# A nanobody against a bacterial EVE domain-containing protein

A phenylalanine on a helix of the target, a bacterial EVE domain-containing protein, offers a hydrophobic foothold among charged side chains, and this is where the starting nanobody sits. All structures and outcomes here come from computational prediction, not from experiment.

Target sequence: MAFWLVKTEPHVFAIQDFLRMPDRVSGWDGVRNYQARNNLRAMSLGDEVFLYHSNVKERGIVGLATVVREAYPDETALDPGSASFDPRSDRANPRWYQVDLQLVEIFPRVLELGFLKTVPELASMVLLSKAGQRLSVQPVTGEEFRIIRGLG

Starting nanobody: QVQLVESGGGSVQAGGSLRLSCAASGSIFGMNAMGWYRQAPGKQRELVAAISLSGYPIYADFVKGRFTISRDNAKNTVYLQMNSLKPEDTAVYYCKAIIDVDDPLYELEDYWGQGTQVTVSS

Folding the sequences together gives this model.
């Protein structure tokens, strides 16, 4: 079992939006960074994924989802009407992939980015690094996962 | 620029109490988490307690209920009430503040105080 973190801007898609979806499942589409795409392709069924709300005042980890469908081509890349359209993509050689995530839990409080920076055992977490600031899909170690679950 | 001013350190006998304060001042765009760390001679700096913006605290295992962290957001100040002090609590205590510094909203910077000495005699 591997562990991951995905970032979303809540005005685009908030963790609460899962509650309005069939079986609380959402496709995680629109990823357009190659490293983030490669991380999506590394996900397996049952992997656990933190959701992180970005680009808001109270930014941080807000809950947990699980992978219910492994990576498959992101059709929004092929749709000229989509905000995520990529004219360089084609169906025979897809550039972009998505997974399906199912909501597991909404945390009772936001585990704020600043608060996570105070926890010494998390100091090496990708989320807290400069590289992780701009990476919307990133790995989490098993130890980091356990520590964060204990904070929730 | 931001300055952290620590106070409340000093010498006490074992079993005594001290209250540390750390006030943040200067051009503060937005306060986030705050905390207390300590460093004894020859040892690495270690977390004592931290408190989130919303007031949620965490404590190192060695605290065992003896210390209480709190904050006053109106004064940009964090406190550490230290009770039942032991000689092994002797260290320099440092305040740390995590501060929002500009756009984009996810950039945070760490600021450290100069430290305040706490000495607990047997």
């Amino acid at each position: 079992m591997a562990f991951w973190l995905v970032k979303t801007e809540p005005h685009v898609f908030a963790i609460q939006d899962f509650l309005r979806m069939p079986d609380r499942v959402s496709g995680w589409d629109g990823v357009r960074n190659y490293q983030a795409r490669n991380n999506l392709r590394a996900m397996s069924l049952g992997d656990e994924v933190f959701l992180y709300h970005s680009n808001v005042k109270e930014r941080g980890i807000v809950g947990l989802a699980t992978v219910v469908r492994e990576a498959y081509p992101d059709e929004t890349a092929l749709d000229p009407g989509s905000a995520s359209f990529d004219p360089r993509s084609d169906r025979a050689n897809p550039r972009w992939y998505q997974v399906d995530l199912q909501l597991v839990e909404i945390f009772p409080r936001v585990l704020e980015l600043g608060f996570l920076k105070t926890v010494p055992e998390l100091a090496s977490m990708v989320l807290l690094s400069k590289a992780g600031q701009r990476l919307s899909v990133q790995p989490v170690t098993g130890e980091e996962f356990r520590i964060i679950r204990g904070l929730g | 620029q931001v300055q952290l001013v620590e106070s409340g350190g000093g010498s006490v006998q074992a079993g005594g109490s001290l209250r540390l304060s750390c006030a943040a001042s200067g051009s503060i765009f937005g306060m986030n988490a705050m905390g207390w760390y300590r460093q004894a001679p020859g040892k690495q700096r270690e977390l004592v307690a931290a408190i989130s913006l919303s007031g949620y605290p965490i404590y190192a295992d060695f605290v065992k209920g003896r210390f209480t962290i709190s904050r006053d957001n109106a004064k940009n100040t964090v406190y550490l009430q230290m009770n039942s002090l032991k000689p092994e609590d002797t260290a320099v205590y440092y305040c740390k503040a995590i501060i929002d510094v500009d756009d984009p909203l996810y950039e945070l910077e760490d600021y450290w105080g100069q430290g305040t000495q706490v000495t607990v005699s047997s």

Numbering runs sequentially along each chain, without an antibody numbering scheme. Every change is in the nanobody, and each design is made from the running best and compared with it.

## Design 1: L105F

L105, in CDR3, rests against the target's N55 and V56 and hydrogen-bonds through the backbone to target R59. With L105F, the nanobody is predicted to bind more tightly, and this becomes the running best. The new ring holds no consistent contact with the target in this model, so the contacts leave the gain unexplained.

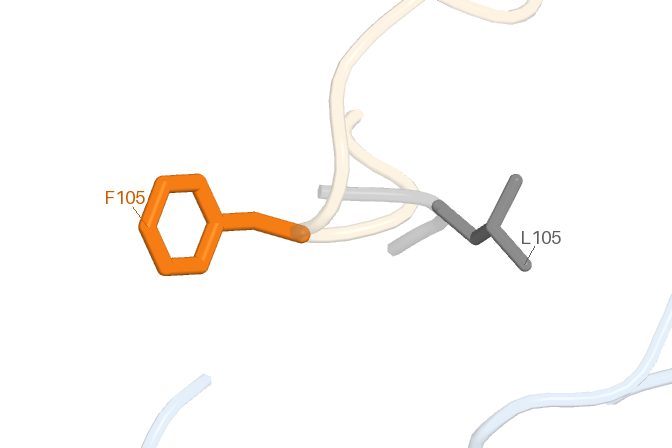
Close-up of L105F, with the old binder laid onto the new pose and no target residue near enough to draw; close-ups show old side chains in gray, new ones in orange and target residues in blue. Here and below, any dashes link polar atoms that lie close in one sampled model; the text counts only contacts that most of the models share.

## Design 2: M34A and I58L

M34, in CDR1, has no lasting target contact, while I58, in CDR2, lies against the target's F115 and L151. Together, M34A and I58L are predicted to stabilize the complex, and both are carried forward.

L58 keeps the same hydrophobic partners, A34 grazes target T118, and the nanobody's S54 gains a hydrogen bond to target E112. CDR2 may settle better against the helix, though neither change can be credited alone.

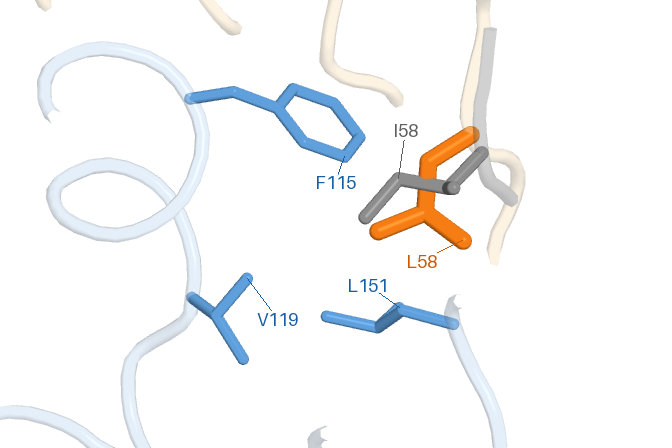
I58L beside target F115, V119 and L151.

## Design 3: G55S

G55S adds a small polar side chain at a CDR2 position with no regular target contact. Predicted binding is essentially unchanged, so the running best keeps glycine. Serine finds no partner either, which probably explains the indifference.

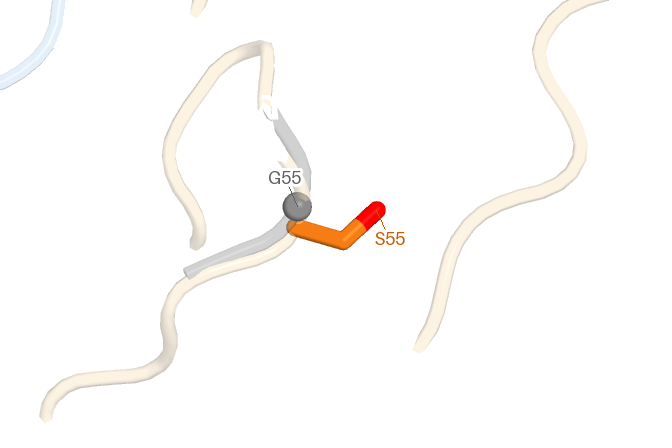
G55S, with no target residue close enough to draw.

## Design 4: I28G

I28G removes a hydrophobic CDR1 side chain that does not engage the target. The modelled interaction stays about as strong, and the change is not kept. G28 is also out of contact, suggesting that this position contributes little to the interface.

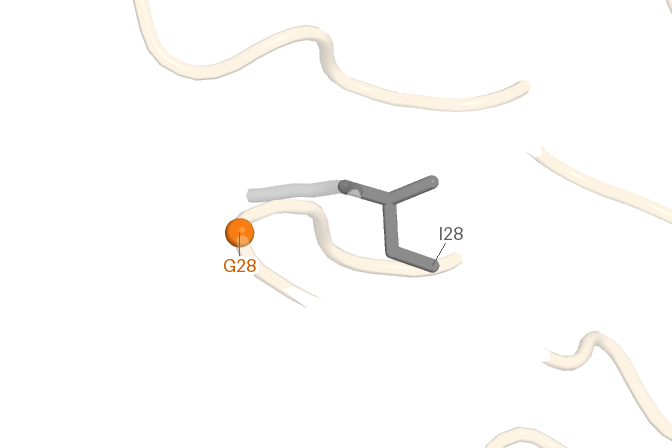
I28G, with no target residue within drawing range.

## Design 5: N32V and D103S

N32, in CDR1, brushes the target's G114 and F115; D103, in CDR3, has no stable partner on the target. Predicted binding is reduced with N32V and D103S, and both are dropped.

V32 only skims G114, and S103 stays out of contact. Elsewhere, the nanobody's S54 loses its hydrogen bond to target E112, and its Y106 comes away from target V56 and K57. The cost may therefore be indirect, arising from shifts in the loops.

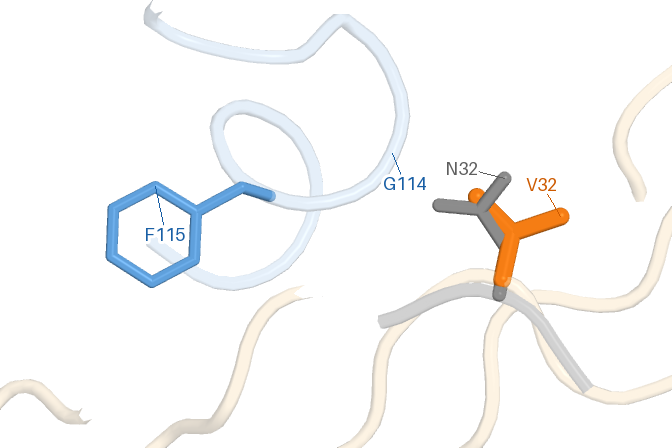
N32V near target G114 and F115.

## Design 6: I51S and L108F

I51, in CDR2, only just reaches target F115, whereas L108, in CDR3, nestles against the target's R59, L113 and K117. The pair I51S and L108F is predicted to destabilize the complex severely and is discarded.

No reliable pose emerges from which to read contacts. Phenylalanine may be too bulky for leucine's niche, or serine may remove hydrophobic support beneath CDR2; this design cannot separate the two.

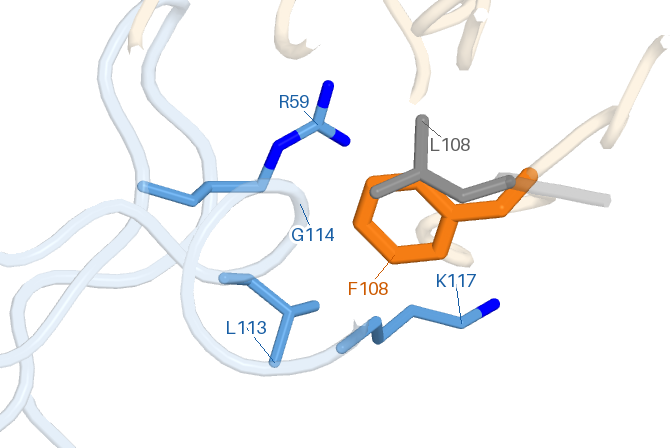
L108F with target R59, L113, G114 and K117.

## Design 7: I98T and D110E

In CDR3, I98 lies against the target's G114 and K117, and D110 forms a salt bridge with that same lysine. With I98T and D110E, the modelled interaction gets far weaker, and the running best stands.

The model cannot place this nanobody with confidence. Glutamate preserves the negative charge, while threonine puts a hydroxyl into a nonpolar contact. That makes I98T the likelier cause on chemical grounds, although the longer acid could also contribute.

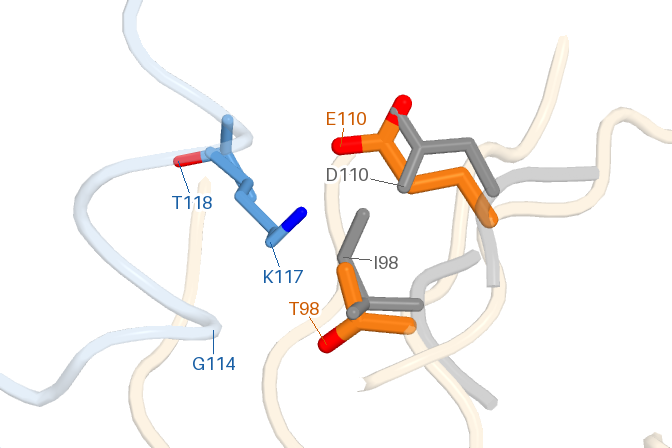
I98T and D110E beside target G114, K117 and T118.

## Design 8: I98H

I98H, on its own, puts a polar ring where isoleucine meets the target's G114 and K117. The nanobody is predicted to bind much more weakly, so I98 stays.

Again the pose is uncertain, but this time the loss belongs to one position. The helix backbone at G114 and the hydrocarbon stem of K117 seem to need a compact, nonpolar partner, which fits the threonine result too.

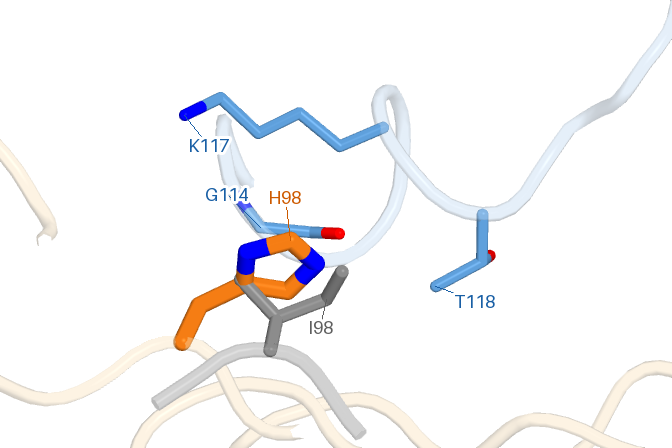
I98H beside target G114, K117 and T118.

## Design 9: S52K and Y56D

S52 and Y56, both in CDR2, press on target F115, and Y56 also leans on target R109. Predicted binding is sharply reduced by S52K and Y56D, and neither is retained.

There is no trustworthy pose. Lysine may crowd a space that held only serine, while aspartate gives up the aromatic surface that covered F115. Either could outweigh any attraction to the nearby target charges.

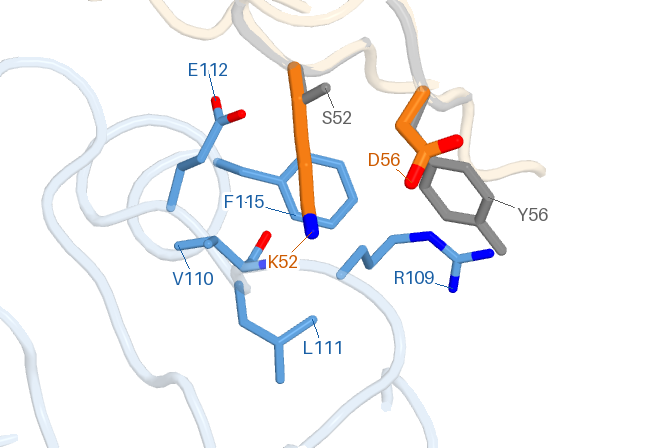
S52K and Y56D, laid onto the earlier design's pose, with target R109, E112 and F115 among the residues drawn.

## Design 10: M31L and P104R

Neither M31 in CDR1 nor P104 in CDR3 keeps up a contact with the target. The modelled interaction gets stronger with M31L and P104R, giving a new running best.

L31 remains out of contact, and R104 barely reaches target N55. Meanwhile, the nanobody's I98 loses its packing on target G114, and its Y106 no longer rests on target V56 and K57. These contacts do not account for the improvement.

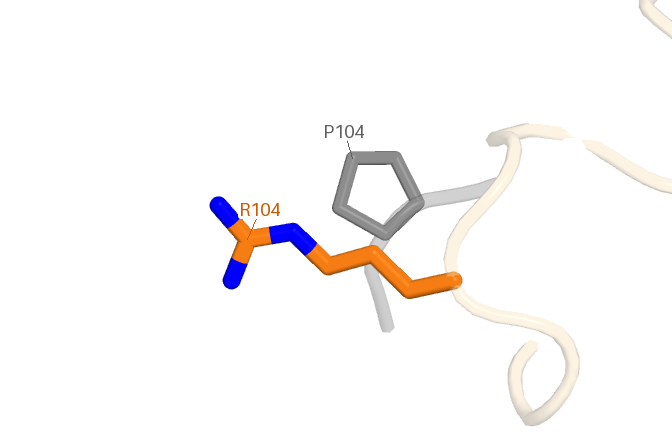
P104R, with no target residue near enough to show.

## Design 11: A33P and I51F

A33, in CDR1, sits against target G114, and I51, in CDR2, lightly touches target F115. Combining A33P with I51F is predicted to destabilize the complex greatly, and the pair is set aside.

No dependable pose is found. Proline restricts the backbone and removes an amide hydrogen, while phenylalanine may overfill a position that usually faces a nanobody's core. Either could distort the surface that meets the helix.

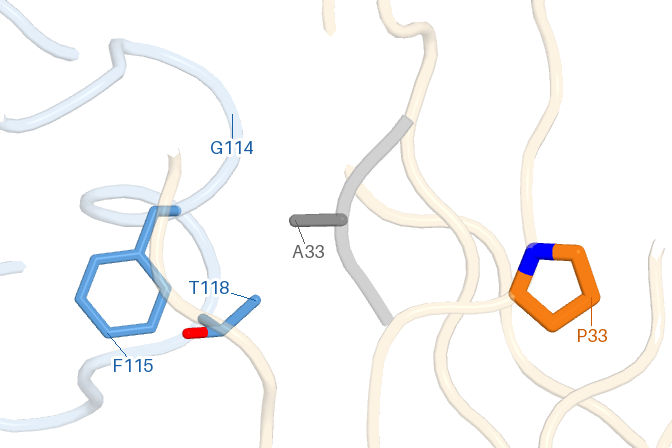
A33P, laid onto the earlier design's pose, with target G114, F115 and T118.

## Design 12: S52R

S52R replaces the small CDR2 serine against target F115 with a long, positive side chain. This design is predicted to bind far more weakly and is not carried forward.

R52 still contacts F115 and forms a salt bridge with target E112, but it also brings its charge close to target R109. The nanobody's L53 and S54 lose their hydrogen bonds to E112, and its Y56 lifts off F115. Crowding and repulsion apparently cost more than the salt bridge returns, and the same may apply to the lysine in design 9.

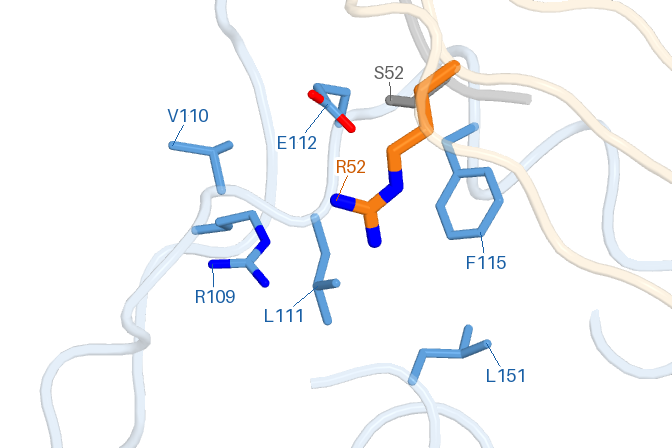
S52R among target residues including R109, E112, F115 and L151.

## Design 13: S52A and D100E

S52 lies against target F115, and D100, in CDR3, pairs its charge with target R59. Predicted binding is improved with S52A and D100E, and both enter the running best.

A52 retains the F115 contact, E100 retains the salt bridge, and the nanobody's F105 now rests on R59 as well. Alanine plausibly suits a tight space beside an aromatic ring, while glutamate's extra reach may give CDR3 room to settle. Their separate contributions are unknown.

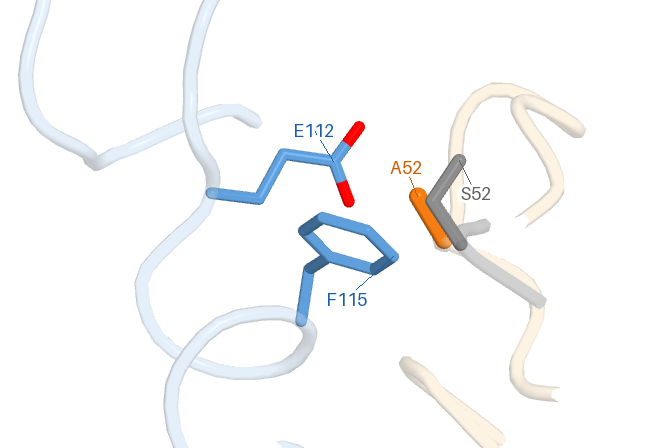
S52A beside target E112 and F115.

## Design 14: I98V and D110E

In CDR3, I98 lies along target K117 while D110 pairs with its charge. With I98V and D110E, predicted binding is about the same, and the running best is left as it is.

V98 still meets the lysine, and E110 both packs against it and keeps the salt bridge. Valine resembles threonine in shape but lacks the hydroxyl, so polarity at position 98 probably caused the loss in design 7. The surrounding sequence has changed since then, which limits the comparison.

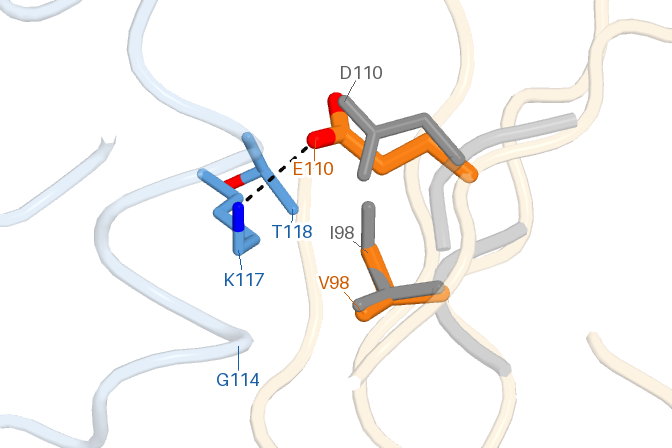
I98V and D110E with target G114, K117 and T118.

## Design 15: S54A and Y106H

S54, in CDR2, hydrogen-bonds to target E112 through both backbone and side chain; Y106, in CDR3, grazes the target's N55, R59 and Q133. S54A and Y106H leave the modelled interaction at a similar strength and are not adopted.

A54 keeps only the backbone bond, and H106 makes a backbone hydrogen bond to R59. The nanobody's A33, Y37 and Y56 gain contacts with target F115, P120 and V110, respectively. However, its E100 loses the R59 salt bridge, L53 leaves target K57, and F105 leaves target V56. Gains and losses appear to cancel.

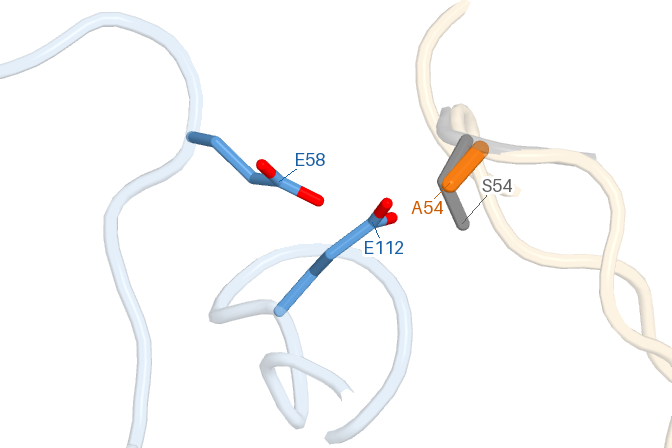
S54A near target E58 and E112.

## The overall best

Design 13 is the overall best and is predicted to bind far more tightly than the start, with a confidently modelled interface. It carries M31L, M34A, S52A, I58L, D100E, P104R and L105F.

Its sequence: QVQLVESGGGSVQAGGSLRLSCAASGSIFGLNAAGWYRQAPGKQRELVAAIALSGYPLYADFVKGRFTISRDNAKNTVYLQMNSLKPEDTAVYYCKAIIEVDDRFYELEDYWGQGTQVTVSS

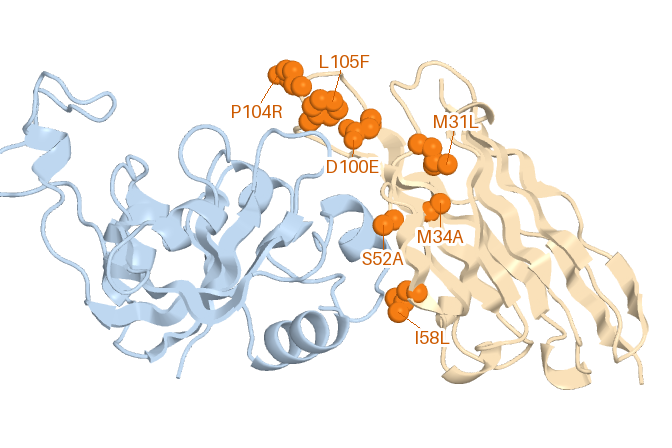
The whole final complex, with the target in pale blue, the binder in pale orange and side chains that differ from the start as orange spheres.

## What this target wants

The predictions favor close, largely nonpolar cover for target F115: a small residue at nanobody position 52, tyrosine at 56 and leucine at 58. Alongside, the nanobody's L53 and S54 hydrogen-bond to target E112, and its framework residues Y37 and L47 meet target T118 and P120.

Around the target's K117 and R59, the favored CDR3 offers acids for their charges and hydrophobic side chains for their stems. That means aspartate or glutamate at 110 and 100, isoleucine or valine at 98, and leucine at 108. Phenylalanine is favored at 105, where in the best design it lies against target V56, K57 and R59.

The predictions argue most clearly against a long, positive side chain at 52 and a polar one at 98. I51S, L108F, Y56D, A33P, I51F, N32V and D103S also call for caution, though each lowered predicted binding only as part of a pair.